# Editing an antibody against a metal-transporting ATPase

The target was the lead, cadmium, zinc and mercury transporting ATPase from the Terrabacteria group, possibly a single domain of it.

Target sequence: MKKTLKIEGMKCCNCERHAREALEAINGVTVEKVSHDENVAVIDCAEDVSEATLKAAIEEEAGYTFLGVE

Starting antibody Fv, with heavy chain (HC) and light chain (LC) each numbered sequentially: VH: EVQLLESGGGLVQPGGSLRLSCAASGFTFRKAYMSWVRQAPGKGLEWVSAISISGGATYYADSVKGRFTISRDNSKNTLYLQMNSLRDEDTAVYYCAKEFDGGDYHGFDDWGQGTLVTVSS VL: DIQMTQSPSSLSASVGDRVTITCQASQDIYYNLNWYQQRPGKAPKLLIFEASRLYTGVPSRFSGSGSGTDFTFTISSLQPEDIATYYCQQDHYTPDTFGQGTKLEIK

In silico complex, binder last:
Amino acid sequence: MKKTLKIEGMKCCNCERHAREALEAINGVTVEKVSHDENVAVIDCAEDVSEATLKAAIEEEAGYTFLGVE
Amino acid sequence: EVQLLESGGGLVQPGGSLRLSCAASGFTFRKAYMSWVRQAPGKGLEWVSAISISGGATYYADSVKGRFTISRDNSKNTLYLQMNSLRDEDTAVYYCAKEFDGGDYHGFDDWGQGTLVTVSS
Amino acid sequence: DIQMTQSPSSLSASVGDRVTITCQASQDIYYNLNWYQQRPGKAPKLLIFEASRLYTGVPSRFSGSGSGTDFTFTISSLQPEDIATYYCQQDHYTPDTFGQGTKLEIK
Repeated sequence: MKKTLKIEGMKCCNCERHAREALEAINGVTVEKVSHDENVAVIDCAEDVSEATLKAAIEEEAGYTFLGVE
Repeated sequence: EVQLLESGGGLVQPGGSLRLSCAASGFTFRKAYMSWVRQAPGKGLEWVSAISISGGATYYADSVKGRFTISRDNSKNTLYLQMNSLRDEDTAVYYCAKEFDGGDYHGFDDWGQGTLVTVSS
Repeated sequence: DIQMTQSPSSLSASVGDRVTITCQASQDIYYNLNWYQQRPGKAPKLLIFEASRLYTGVPSRFSGSGSGTDFTFTISSLQPEDIATYYCQQDHYTPDTFGQGTKLEIK
């Protein structure tokens, strides 16, 4: 299932790496793209991956603000 | 003044285990990405493992996957490396390294002095 | 994994010389390249980050340039205390990878 995550606080390519790494650590998540210019991460994720799990990866692991799923 | 102090190195036989510790001070440890980097005698630097700020995401070089486990205790400002199934090629000085915390900039801006691990029969 | 190739592997130069070391990435790493100095028996020290940005407290004789796959590190006027091995490192992809190092000696 493709999802677009809205993220605030990424300011450069290395921020994209941190966000990608935090998301890819979740079983069932594949990151297609992270863009600090667009404030998004585009992922393919399994049905059993909750929004709360995605939020925790962005906020607690990567250190950015999770705004929601489009 | 950032300080990183590694400990736990020593002589161990192949197949053995060691646990390295890195005591941190002088910065907000719970907000820093941390890594282990090693250097075999007379050789270059090799990144070994990294851990996210809460410890939820961990990363390993292929040479150590399945044998080494990185962890952190943010309440004790301490980074760990559990090394199992040690091999001769794991002989190295192991450095604790802190990622630069100037916002979006990266690189290892502070390093400990290292702890020597020798794997020998 | 990204391969980082430094040139030369070693060099000797005189005090006051301009020294240039290059680093080549096996694929595009944008500006995500760092340079480190390791003096004999010491831990590495960060000199340059984001290809060209001087880390705080680093003397201005050190500089870096480049982007993409080709990067250059320069010491404008070599000093005796610059005896060290120099490493480049990419941090765009996981795993982070280092160049093999360039050993610099004063003749």

All structures and binding outcomes here were computed, and none was measured.

## HC CDR2 and the two CDR3 loops

In round 1, HC I53L was predicted to make the antibody bind better. The starting design had no reliable pose, so the old contacts were unknown. The leucine, in CDR2, lay against target E61 and A62 and made a backbone-to-backbone hydrogen bond with E61. This design became the parent, the base for further edits.

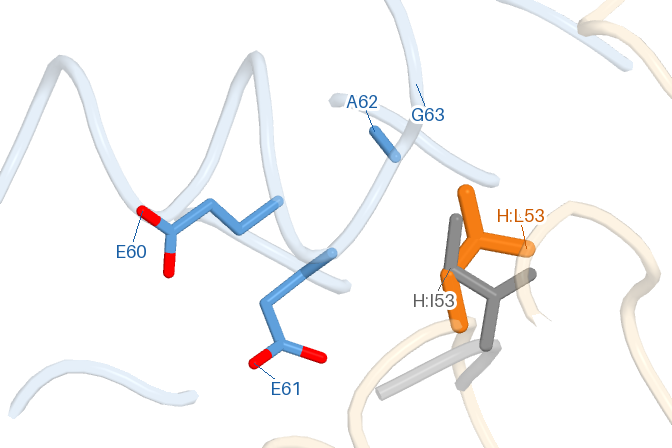
HC I53L beside target E60, E61, A62 and G63, with the old side chain gray, the new one orange and target residues blue. These views use one predicted model apiece and draw its polar contacts as dashes; the description keeps to bonds found in a majority of the models.

Swapped into the parent in round 2, LC D96Y left predicted binding about the same. The CDR3 aspartate had formed a salt bridge with target R17, whereas tyrosine hydrogen-bonded to R17 and E21. HC E99 and LC D91 took up salt bridges with R17, perhaps compensating. The parent stayed.

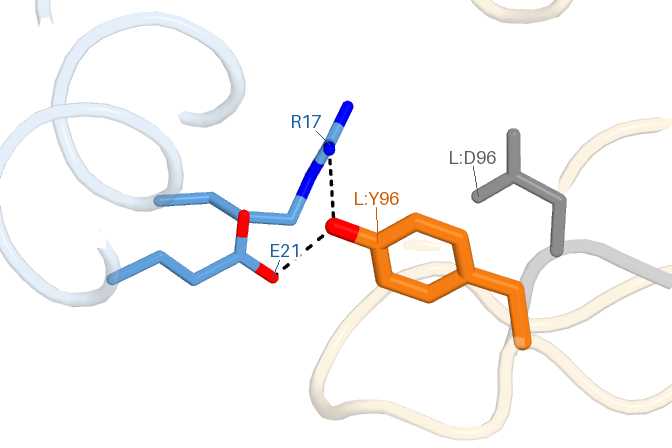
LC D96Y with target R17 and E21.

Round 3's HC G56Y+G103D+Y105D and LC D96E made the modelled binder stick less tightly. LC E96 kept the salt bridge to target R17, but replacing the HC glycines cost backbone hydrogen bonds to target E61 and Y64. HC Y105 had rested on target H18, A62 and Y64, while aspartate found no stable contact. Any of these losses could have mattered, and the set was dropped.

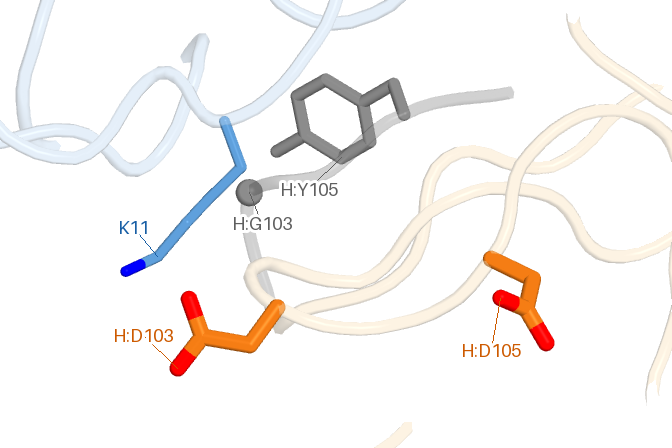
HC Y105D and G103D with target K11, the old binder laid onto the new pose.

Predicted affinity after HC S54G, in round 4, stood about level with the parent's. Glycine gave up serine's side-chain hydrogen bond to target E61, kept the backbone one and bonded to the backbone of E60. The trade seemed even, and serine stayed.

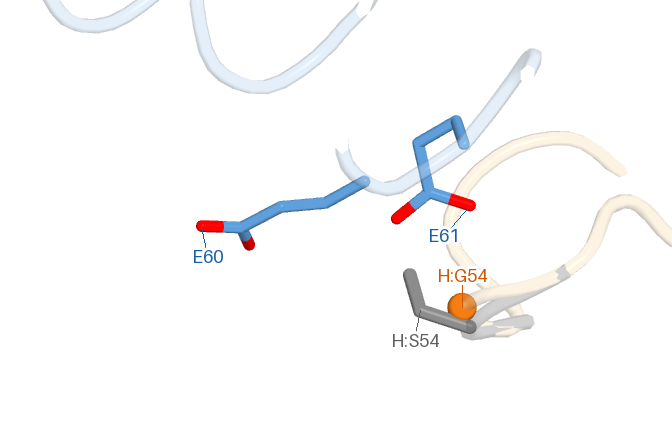
HC S54G with target E60 and E61.

Given HC Y105R in round 5, the antibody was expected to bind worse. Tyrosine had covered target H18, A62 and Y64 and hydrogen-bonded to N14 and A62, but arginine made no lasting contact. A flexible, charged chain was probably a poor substitute for the ring in this pose, and it was discarded.

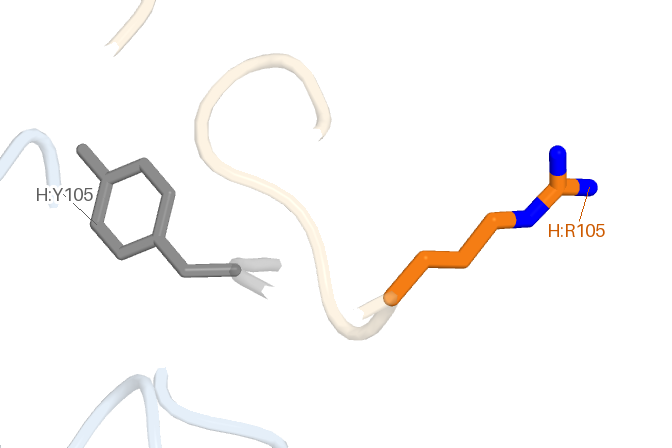
HC Y105R, with the old binder laid onto the new pose and no target residue near enough to draw.

In round 6, HC A57V+D104E+H106S with LC Y93E boosted predicted binding. HC A57 had only grazed the target, while the larger valine pressed against A25 and E61. HC 104 lost its contact with target K11, HC 106 shifted from target C12 to N14, and LC 93 remained peripheral. Valine's fit was a plausible contributor, though no edit was tested alone. All four were carried forward.

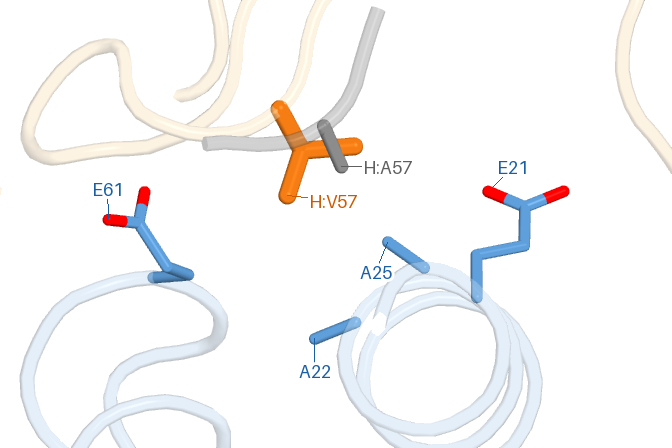
HC A57V with target E21, A22, A25 and E61.

Round 7 returned to LC D96Y, which made the new parent stick less tightly in the prediction. Tyrosine again hydrogen-bonded to target R17 and E21 in place of the salt bridge. This time no replacement bridges appeared, and HC L53 slipped off target A62, which may explain the difference. Aspartate stayed.

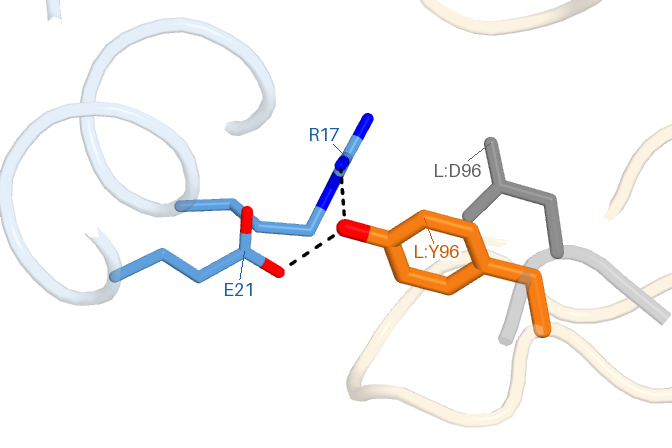
LC D96Y with target R17 and E21.

Computed affinity after round 8's reversal, HC L53I, fell below the parent's. Isoleucine kept the backbone bond to target E61 but lay against E60 and E61 instead of E61 and A62. It branches closer to the backbone than leucine, which may have suited this surface less well. Leucine was retained.

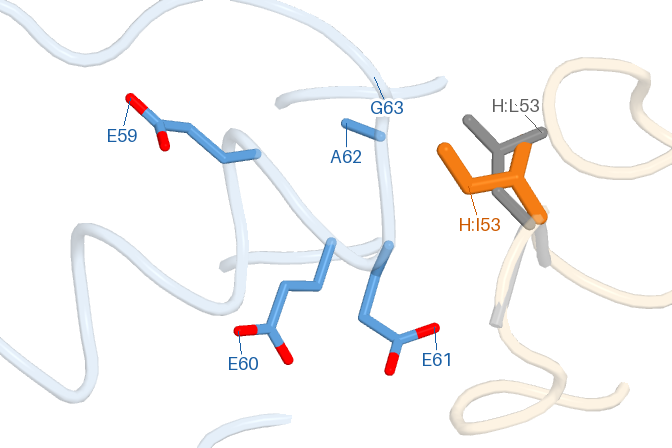
HC L53I with target E59, E60, E61, A62 and G63.

## Around the target's R17 to E21 helix

With LC H92F in round 9, the antibody was expected to bind much as before. Histidine had only brushed target R17, and phenylalanine's hydrogen bond to target R20 came from its backbone. Neither ring seemed to contribute much, and the edit was not kept.

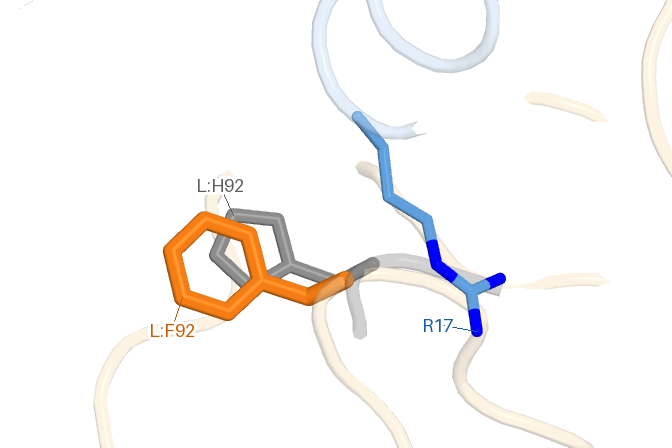
LC H92F with target R17.

In round 10, HC Y33K impaired predicted binding. The CDR1 tyrosine had leaned on target H18. Lysine gained a salt bridge with target E21, but lost the ring contact and put a positive charge near R17. Those costs apparently outweighed the new bridge, so tyrosine stayed.

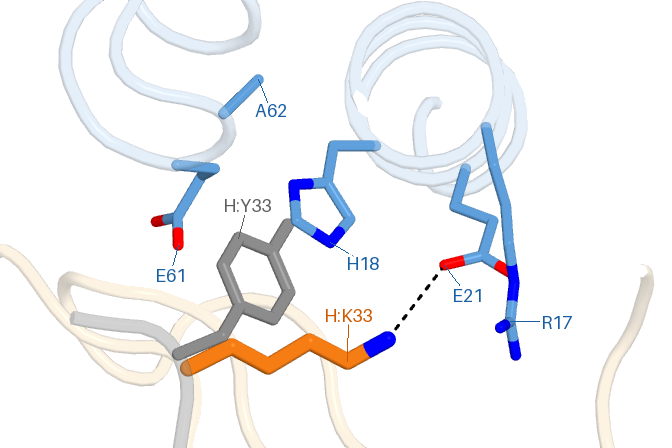
HC Y33K with target R17, H18, E21, E61 and A62.

## The loops facing target E61 and R17

Round 11 retried HC S54G, and the modelled binder stuck more tightly. Serine in this parent already bonded to the backbone of target E60. Glycine kept that link and swapped the side-chain bond to E61 for a backbone one, and HC G55 bonded to E61 too. Glycine's flexibility may have let the loop settle around the glutamate, a benefit that depended on the parent. The edit was kept.

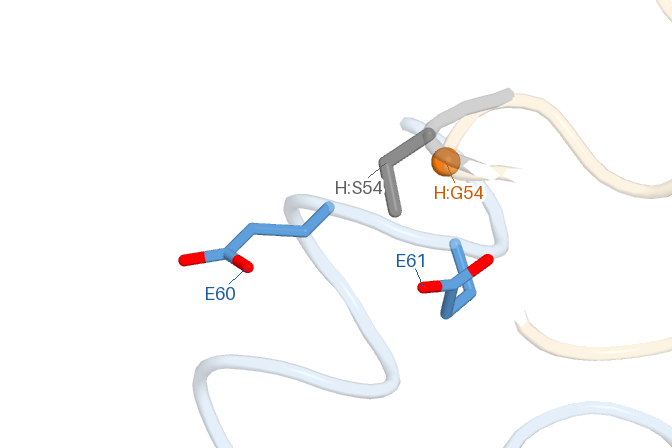
HC S54G with target E60 and E61.

Predicted affinity after HC G107A with LC D96Y, in round 12, stood far above the parent's. LC Y96 replaced the salt bridge by both hydrogen-bonding to target R17 and lying against it. HC V57 reached target A22, HC Y59 bonded to E21, and the HC G103 backbone bonded to N14.

HC 107 had no stable target contact before or after, so any effect was probably indirect, perhaps through stiffening CDR3. D96Y alone had not helped earlier parents, but G107A was never tested separately, so the credit could not be divided. Both went forward.

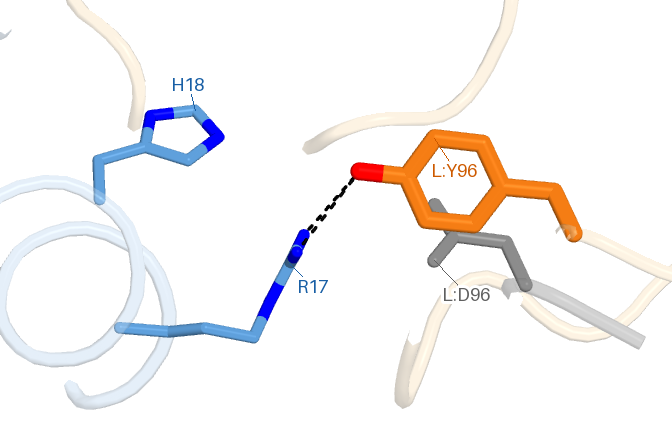
LC D96Y with target R17 and H18.

## The three HC loops

Given HC Y59W+G102N+G103L+Y105F in round 13, the antibody was expected to bind worse. HC W59 still touched target E21 but lacked tyrosine's hydrogen bond. HC L103 traded a backbone bond to target N14 for contacts with G63 and Y64. HC N102 had no stable contact, and HC 105, by now only grazing target N14, changed little. The lost bonds were possible causes, and the parent stayed.

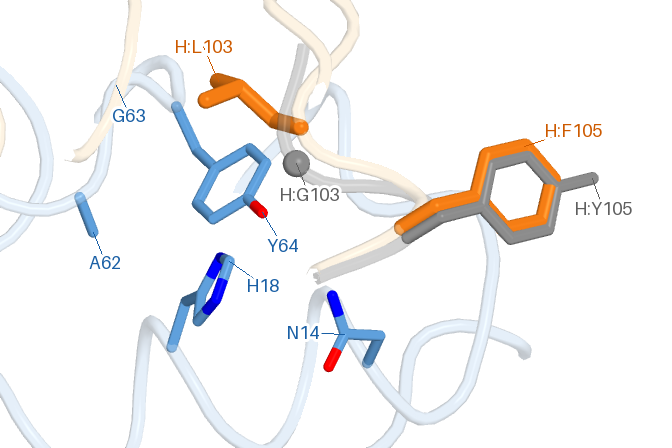
HC G103L and Y105F with target N14, H18, A62, G63 and Y64.

In round 14, HC G54E+G103N sharply impaired predicted binding. HC N103 left target N14 but hydrogen-bonded to H18, A62 and Y64. HC E54 lost the backbone link to target E60 and brought a negative charge beside E60 and E61. Repulsion or the loss of either flexible glycine may have outweighed the added bonds. Neither edit was kept.

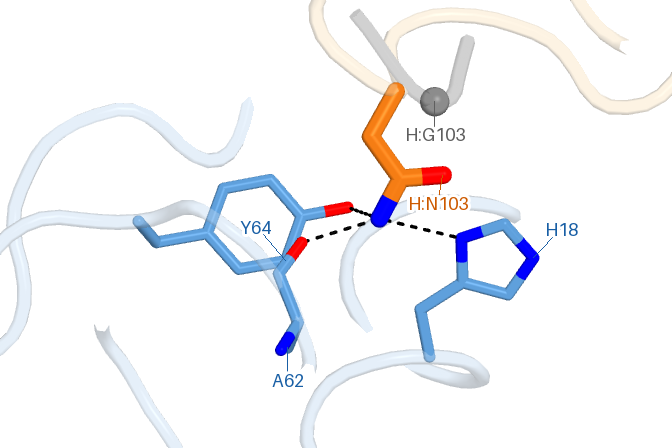
HC G103N with target H18, A62 and Y64.

Round 15's HC L53F+G102R made the modelled binder stick far less tightly. Phenylalanine kept leucine's contacts and added target G63, while arginine, like the glycine before it, hardly met the target. HC Y33 lost its bond to the backbone of target E61. These small shifts did not explain so large a drop, and the pair was discarded.

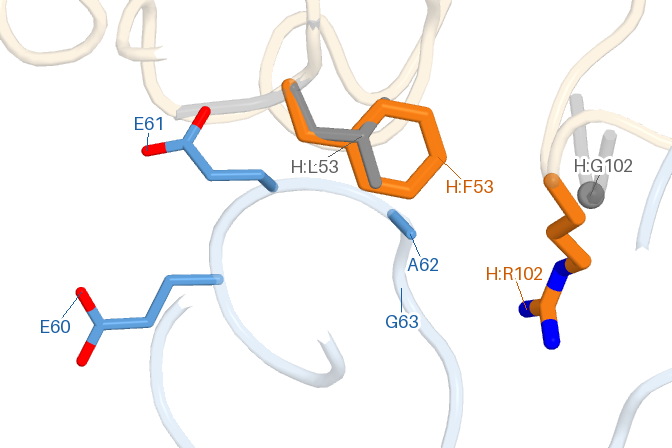
HC L53F and G102R with target E60, E61, A62 and G63.

Computed affinity after HC Y33N, in round 16, stood far below the parent's. Tyrosine had both rested on target H18 and hydrogen-bonded to the backbone of E61, whereas the shorter asparagine only skimmed H18. Together with the lysine result, this suggested that the ring mattered, and it stayed.

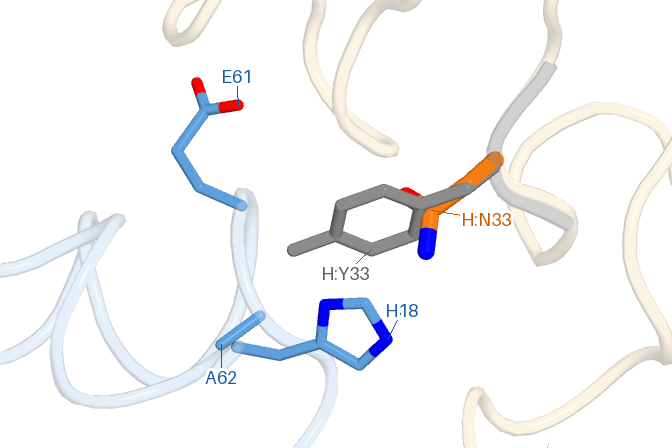
HC Y33N with target H18, E61 and A62.

With HC Y33N+E104Q+S106Q and LC Y96N in round 17, the antibody was expected to bind far worse. HC N33 again only skimmed target H18, and LC N96 lost hold of R17. HC Q104 kept target K11 but lost C12, and HC Q106 bonded to R17 and H18 but no longer to N14. Y33N alone had caused a large drop, so the others' effects were unclear. The parent stayed.

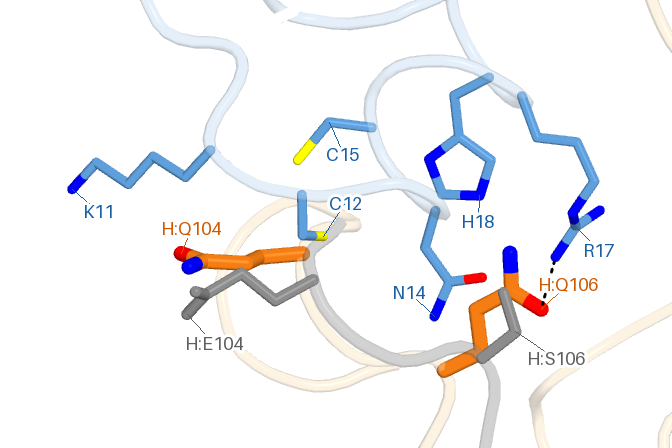
HC E104Q and S106Q with target K11, C12, N14, C15, R17 and H18.

## The whole interface

The best design came from round 12 and carried HC I53L+S54G+A57V+D104E+H106S+G107A and LC Y93E+D96Y. It had a confidently modelled interface and was predicted to bind far better than the start.

Final sequence: VH: EVQLLESGGGLVQPGGSLRLSCAASGFTFRKAYMSWVRQAPGKGLEWVSAISLGGGVTYYADSVKGRFTISRDNSKNTLYLQMNSLRDEDTAVYYCAKEFDGGEYSAFDDWGQGTLVTVSS VL: DIQMTQSPSSLSASVGDRVTITCQASQDIYYNLNWYQQRPGKAPKLLIFEASRLYTGVPSRFSGSGSGTDFTFTISSLQPEDIATYYCQQDHETPYTFGQGTKLEIK

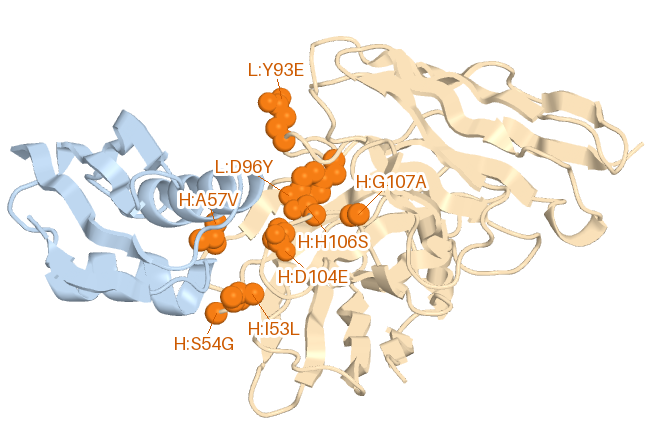
The final complex, with the target pale blue, the binder pale orange and side chains that differ from the start as orange spheres.

The predictions favored a binder that wrapped target E61 in hydrogen bonds from HC S52 and the backbone of HC 53 to 56, with glycines at 54 to 56. Medium-sized hydrophobic side chains flanked that turn: HC L53 against target A62, and HC V57 against A22 and A25.

Along the neighboring helix, they favored tyrosines, with HC Y33 spanning target H18 and E61 and HC Y59 bonding to E21. LC Y96 lay on target R17, though it was favored only alongside HC G54 and A107. The backbones of LC D91 and H92 also held R17, the small, polar HC S106 bonded to target N14, R17 and H18, and HC G103 and E104 met the target's K11 to N14 stretch.

The clearest things to avoid were lysine or asparagine at HC 33, isoleucine at HC 53 and arginine at HC 105. Acid at HC 54, phenylalanine at HC 53 and side chains at HC 56, 102 or 103 were also disfavored, although each was tested only in combination.